Substitutions in a minibinder against a MazG domain

The surface covered by the binder was a mostly helical face of a Peptoniphilaceae protein containing a putative MazG NTP pyrophosphohydrolase catalytic core domain. It offered exposed hydrophobic side chains alongside glutamates and lysines, and the 79-residue minibinder met it with two helices and the loop between them. All structures and binding effects described here were predicted by computation, and none was measured in an experiment.

Target sequence: MRIDELNTKIIEWACEREIDRKGTIQGQAIKTIEEMSELVKGICKNDIDLIKDSIGDVYVTLVIGCMLNNTRVCTNYTLDGGRYRSKESMLERITNEMFKLSVCNEPYDYFNVAKLVKLLESIAIEYKTSLSECVQLAYDEISSRKGKMIDGVFVKEADLK

Starting binder sequence: SDRKEAQKLVYKAFQSVKRYLRRRDKKGGDGDDDPELMRLMMYLVEILIEALDSGDYEKAQALFEEFMKLIEKSDFFDQ

Modelled complex:
């Protein structure tokens, strides 16, 4: 499935769970930071399955965050994502972005989302995968209804651990 | 406020990790399973999440103190 189609499907999924009405931008930003922390864990462990899962999960939080912000994730950002020579450079960049998200007023503005999407693309390349593959995996998991509502938030089965 | 103080600890932890990662990168530690790296990164994440969720300064401070004990012993922190 193309990523523009996946974006639409993720929004439909979120609306079916009433996330469009019950979610908040601040709560969603915390969710993005939590999923980025799983990506950090995956990179530290050299665990490709966790890395792929985390990339997809972070992207899903961006789609939902943009939805709550009355915007959409673009499919054609022109920002240069670059290449990462080392896991340390990836970890430094990821943690910098986590901190910025923790203190920013508009976590899902165009530029913040562009930077995060391009970061995810660049990390995926370093691990011999693609953003589109990771997002497809994340959608397949949520569309199979694997997860539970916890405190009014849908939590995927992988996040229940 | 306690939340502001917890955020200051987060900032300090991030600055320390940035220095650590840059020095580790210079020495070419890439590709190895490294329990020190894992522990430091997980402490950083825990400090951040605790500061965001509760703003509990005492808990964030306890985590920060354990983080500093670990990172200050590392060959990559002051060298």
């Amino acid at each position: 499935m193309r990523i523009d189609e996946l974006n639409t499907k993720i929004i439909e999924w979120a609306c079916e769970r009433e996330i469009d009405r019950k979610g908040t931008i601040q709560g969603q930003a915390i969710k993005t930071i939590e999923e980025m922390s799983e990506l950090v864990k995956g990179i530290c462990k050299n665990d490709i399955d966790l890395i792929k899962d985390s990339i997809g999960d972070v992207y899903v939080t961006l789609v939902i965050g943009c939805m709550l912000n009355n915007t959409r994730v673009c499919t054609n950002y022109t920002l240069d994502g670059g290449r990462y020579r080392s896991k340390e450079s990836m970890l430094e960049r990821i943690t910098n972005e986590m901190f910025k998200l923790s203190v920013c007023n508009e976590p899902y503005d165009y530029f913040n989302v562009a930077k995060l999407v391009k970061l995810l693309e660049s990390i995926a390349i370093e691990y011999k995968t693609s953003l589109s593959e990771c997002v497809q995996l994340a959608y397949d998991e949520i569309s199979s209804r694997k997860g539970k509502m916890i405190d009014g938030v849908f939590v995927k089965e992988a996040d229940l651990k | 406020s306690d939340r502001k103080e917890a955020q200051k600890l987060v900032y300090k932890a991030f600055q320390s990790v940035k220095r650590y990662l840059r020095r580790r990168d210079k020495k070419g530690g890439d590709g190895d399973d490294d329990p020190e790296l894992m522990r430091l990164m997980m402490y950083l994440v825990e400090i951040l999440i605790e500061a965001l969720d509760s703003g509990d300064y005492e808990k964030a401070q306890a985590l920060f103190e354990e983080f500093m004990k670990l990172i200050e012993k590392s060959d990559f922190f002051d060298q």

The first step, F14Y in binder helix 1, was predicted to stabilize the complex. Phe14 had rested against target Thr95 and Phe99. Tyrosine kept those contacts and added a hydrogen bond to target Asn96, so its hydroxyl probably found a polar partner without sacrificing the ring's packing. Some helix 2 contacts also shifted. This variant became the current lead.

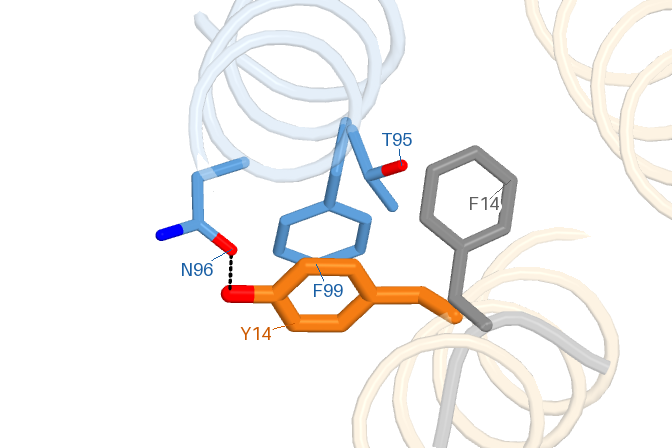
F14Y beside target Thr95, Asn96 and Phe99, with the old side chain gray, the new one orange and target residues blue. Dashes in these pictures mark polar contacts in a single prediction; the text counts only contacts that most of the models share.

D53R, in helix 2, ranked worse than the current lead and was dropped. Arginine stayed against target Ile30 and formed a salt bridge with target Glu34, but the backbone hydrogen bond to target Gln26 disappeared. The new charge pair apparently did not repay the disturbance.

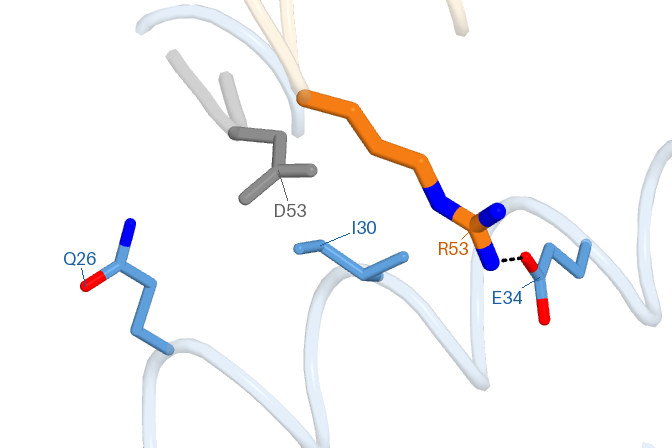
D53R with target Gln26, Ile30 and Glu34.

V10L, Y11W and I49G together ranked far worse, and the binder could not be placed reliably. Val10 and Tyr11 of helix 1 had covered target Phe99, while Ile49 of helix 2 met target Ile33. Glycine removes side-chain packing and tends to weaken helices, but its share of the loss was not isolated.

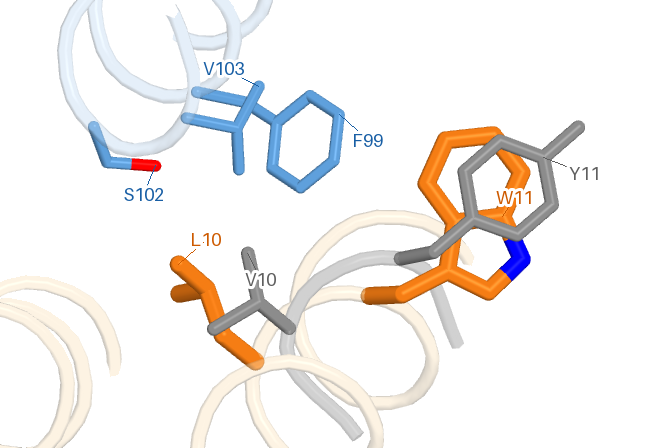
V10L and Y11W near target Phe99, Ser102 and Val103.

The combination of K18H, R22H and I49R also ranked far worse, leaving the binding geometry uncertain. Lys18 and Arg22 of helix 1 had contacted target Glu92, the arginine through a salt bridge. Shorter, mostly neutral histidines may have suited that acid poorly, and I49R put a charge where the binder had met target Ile33.

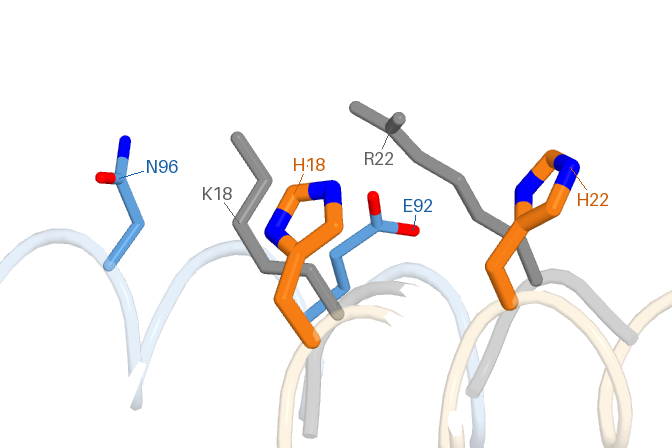
K18H and R22H near target Glu92 and Asn96.

With R22K, D25P and D33S, the design ranked far worse and yielded no trustworthy complex. Binder Arg22 had paired with target Glu92, Asp25 had hydrogen-bonded to target Ser86, and loop residue Asp33 only grazed target Cys44 and Lys45. Proline may have distorted the end of helix 1, although any of the substitutions could have contributed.

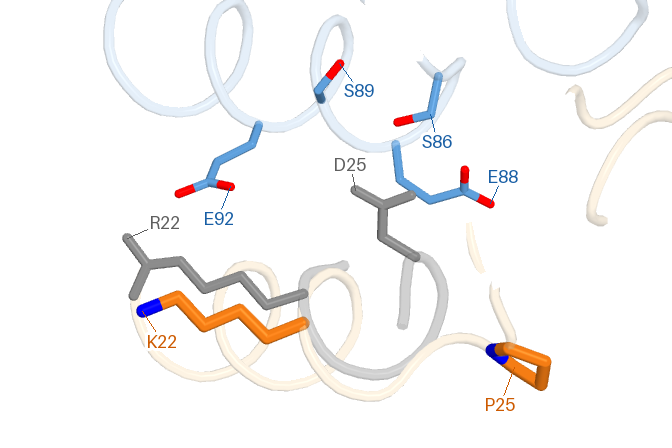
D25P and R22K, laid onto the earlier pose, with target Ser86, Glu88 and Glu92.

D34F, in the loop, was predicted to destabilize the complex greatly. Asp34 had made marginal contact with target Cys44, whereas the phenylalanine lay against target Glu88. Binder Leu37 lost target Leu91, and binder Met38 and Met42 lost target Lys41, suggesting that accommodating the ring unsettled helix 2.

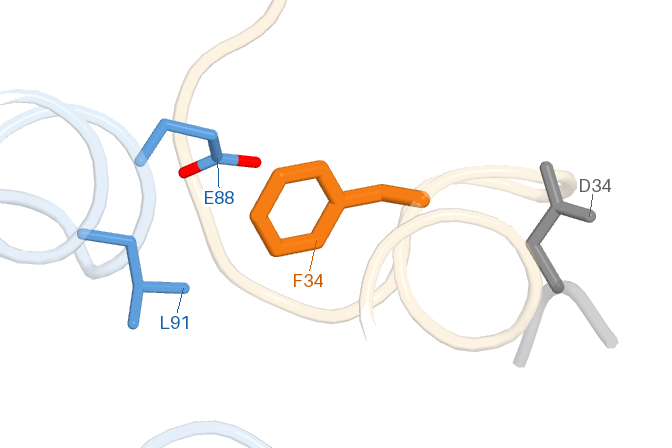
D34F with target Glu88 and Leu91, the old binder laid onto the new pose.

K18N, R24Q and L37Y ranked far worse, with no dependable placement. The substitutions removed positive charges beside target Glu92 and Glu88, the latter a salt-bridge partner of binder Arg24. They also put a larger, more polar group where Leu37 of helix 2 had met target Cys44 and Leu91. These effects could not be separated.

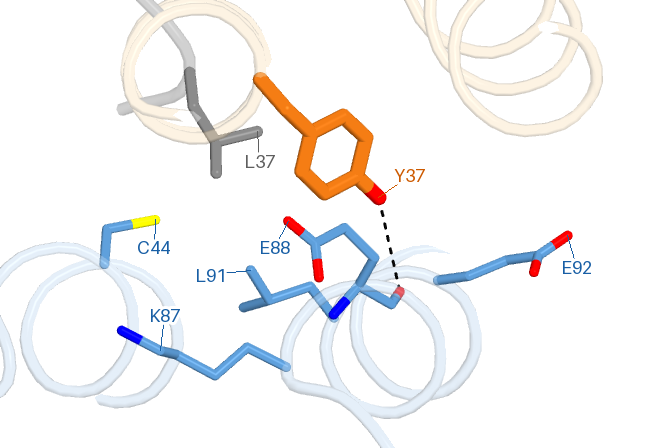
L37Y among target Cys44, Lys87, Glu88 and Leu91.

The variant with Y11W, R24K and L52I was predicted to bind more weakly. Tryptophan still met target Phe99, and lysine kept the salt bridge to target Glu88. Ile52, in helix 2, retained packing with target Ala29, Ile30 and Ser102 but lacked the backbone hydrogen bond to Gln26. Binder Leu37 also lost target Cys44 and Leu91, and either loss may have mattered.

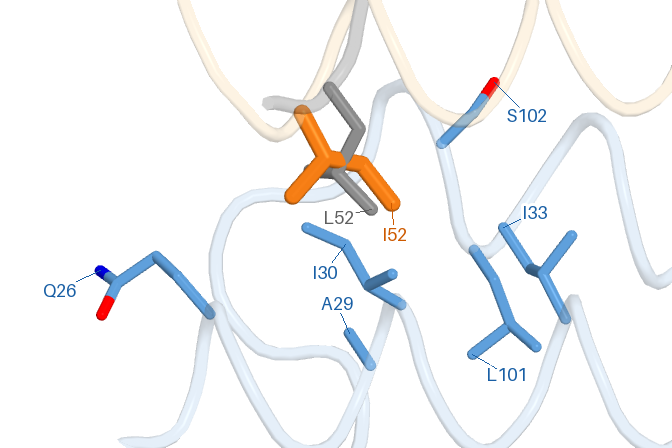
L52I among target Gln26, Ala29, Ile30 and Ser102.

K18L alone ranked worse. Leucine touched target Glu92, as lysine had, and also reached target Thr95. A positive charge near the glutamate was probably worth more than the added packing.

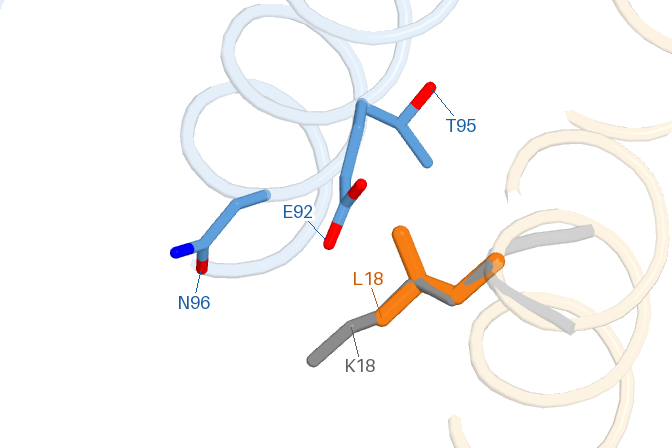
K18L with target Glu92, Thr95 and Asn96.

M41F, in helix 2, was predicted to bind much more weakly. The ring kept methionine's contact with target Val40 and reached target Met98, but binder Leu37 lost target Leu91, and binder Met42 lost target Ser37 and Val40. Despite gains farther along the helix, the rigid ring seemed to pry its neighbors away.

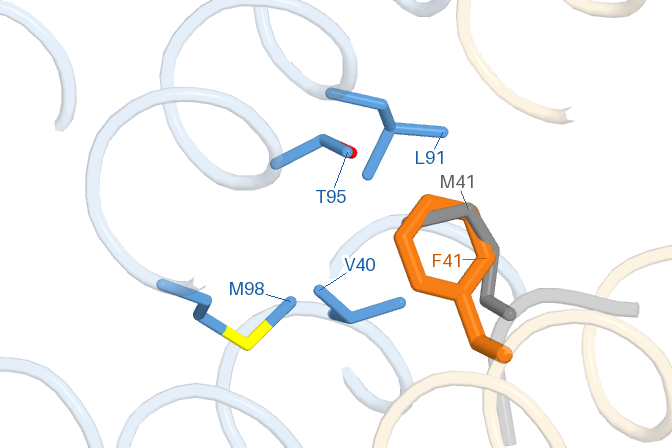
M41F among target Val40, Leu91, Thr95 and Met98.

V17P ranked far worse, and no binding arrangement emerged with confidence. Val17 had only brushed target Thr95, so the likelier cause was damage to helix 1, since proline cannot donate the backbone hydrogen bond that a helix uses.

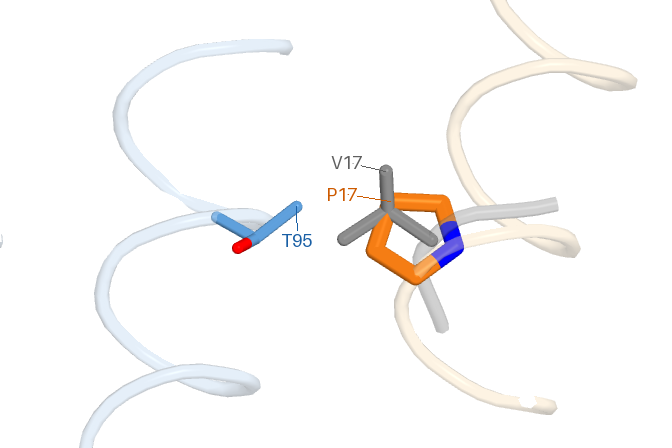
V17P, laid onto the earlier pose, beside target Thr95.

L21V, M41F and D53Q together were predicted to destabilize the complex severely. The binder shifted, and Phe41 met target Leu91, Glu92 and Thr95 instead of Val40. The smaller Val21 of helix 1 no longer reached target Leu91, while Gln53 traded target Gln26 and Ile30 for a hydrogen bond to Glu34. Binder Tyr14 lost target Phe99 and binder Arg22 lost its salt bridge, which plausibly outweighed the gains.

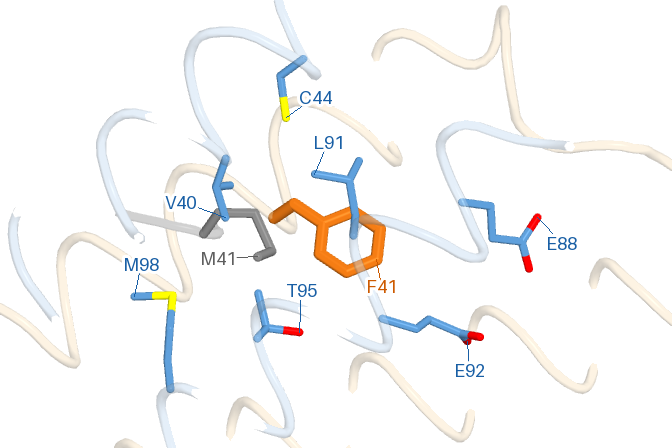
M41F with target Val40, Leu91, Glu92 and Thr95.

A step combining L21I, D25Y and D53S ranked far worse. Ile21 lost contact with target Glu92, and Ser53 scarcely reached target Ile30. Tyr25 removed a negative charge near target Glu88 but gave up the hydrogen bond to target Ser86, and binder Arg24 lost its salt bridge to Glu88. Relieving the repulsion apparently did not cover these losses.

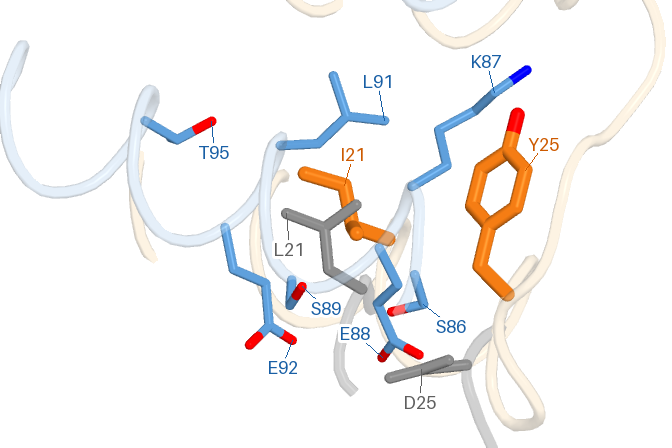
L21I and D25Y near target Ser86, Glu88, Leu91 and Glu92.

K18R ranked about the same, so the current lead still carried only F14Y. Arginine replaced lysine's packing against target Glu92 with a salt bridge. Together with K18L, this suggested that positive charge mattered more here than exact shape.

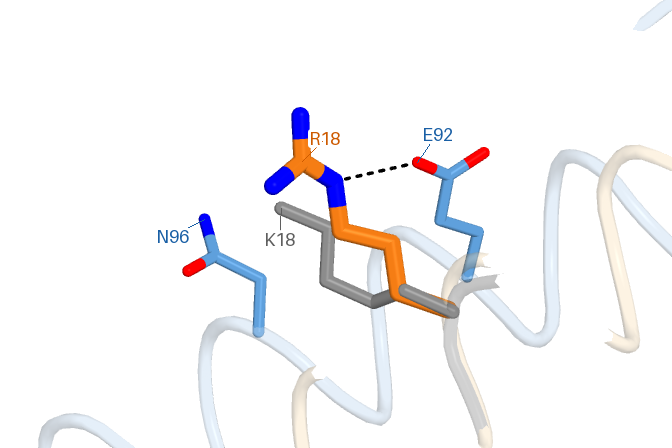
K18R beside target Glu92 and Asn96.

With D34F, M38E and L48M, the design was predicted to bind more tightly and became the current lead. Phe34 now nestled against target Cys44, Lys87 and Glu88, with a hydrogen bond between its backbone and that of Cys44. In helix 2, Glu38 kept contact with target Lys41 and Cys44 and formed a salt bridge with Lys45, while Met48 met target Met98, Phe99 and Ser102, as leucine had. Because D34F alone had ranked far worse, its effect seemed to depend on its companions, and no single substitution could be credited.

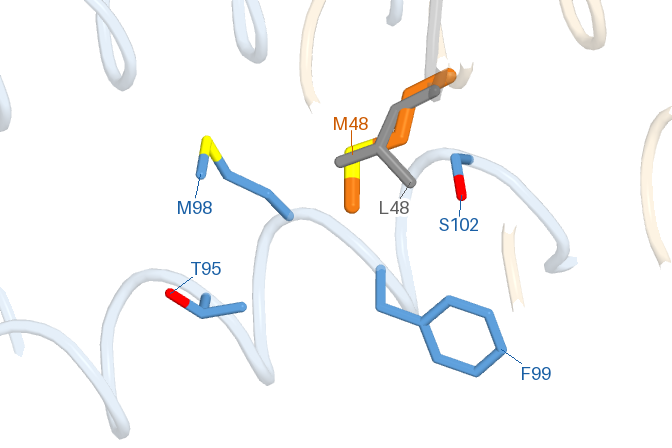
L48M with target Thr95, Met98, Phe99 and Ser102.

G29A, M48F and D53R ranked worse than this new lead. Loop residue Ala29, like the glycine, hardly touched target Glu88. Phe48 additionally reached target Ile33, and Arg53 exchanged contact with target Ile30 for a backbone hydrogen bond to Gln26. Losses elsewhere may have decided the result: binder Asp32, Met41 and Ile49 parted from target Lys87, Leu91 and Glu34, respectively.

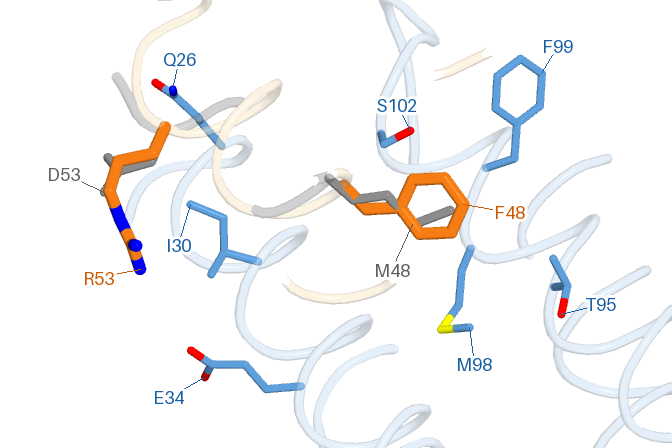
M48F and D53R with target Gln26, Ile30, Met98 and Phe99.

I49L ranked far worse, and the binder's position became uncertain. Ile49 had sat against target Ile30, Ile33 and Glu34. Leucine differs only in branching, so shape may have been important, but the contacts did not explain so large an effect.

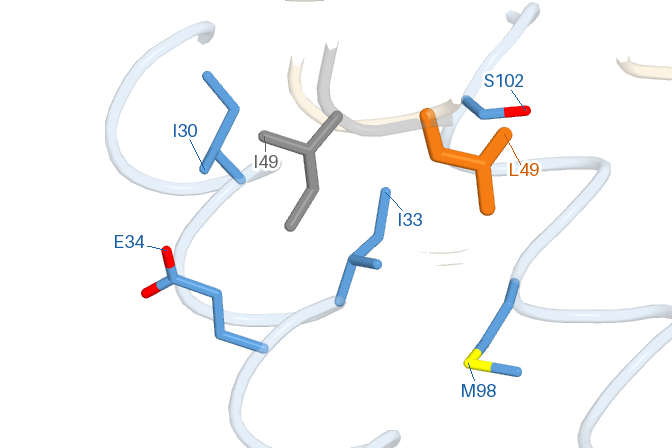
I49L, laid onto the earlier pose, near target Ile30, Ile33 and Glu34.

The best design overall carried F14Y, D34F, M38E and L48M. It ranked better than the start, and its interface was predicted with confidence.

Final binder sequence: SDRKEAQKLVYKAYQSVKRYLRRRDKKGGDGDDFPELERLMMYLVEIMIEALDSGDYEKAQALFEEFMKLIEKSDFFDQ

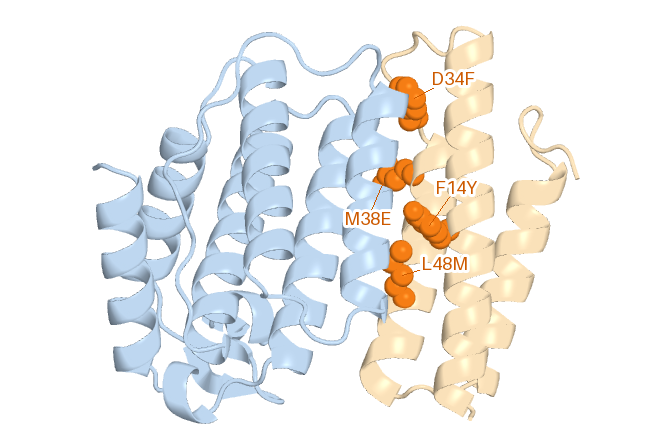
The whole final complex, with the target pale blue, the binder pale orange and side chains that differ from the start as orange spheres.

The predictions favored a hydrophobic center with matched charges around it. On helix 1, that meant Tyr14 against target Thr95, Asn96 and Phe99, Leu21 against target Leu91, and positive side chains at binder positions 18, 22 and 24 facing target Glu92 and Glu88. On helix 2, it meant nonaromatic, hydrophobic side chains at positions 37, 41, 42, 45, 48, 49 and 52, particularly Met41 and Ile49. Binder Phe34 was favored only alongside Met48 and Glu38, the latter paired with target Lys45. The predictions argued against proline in helix 1, removing the charge at binder position 18, and placing phenylalanine at 41, leucine at 49 or arginine at 53.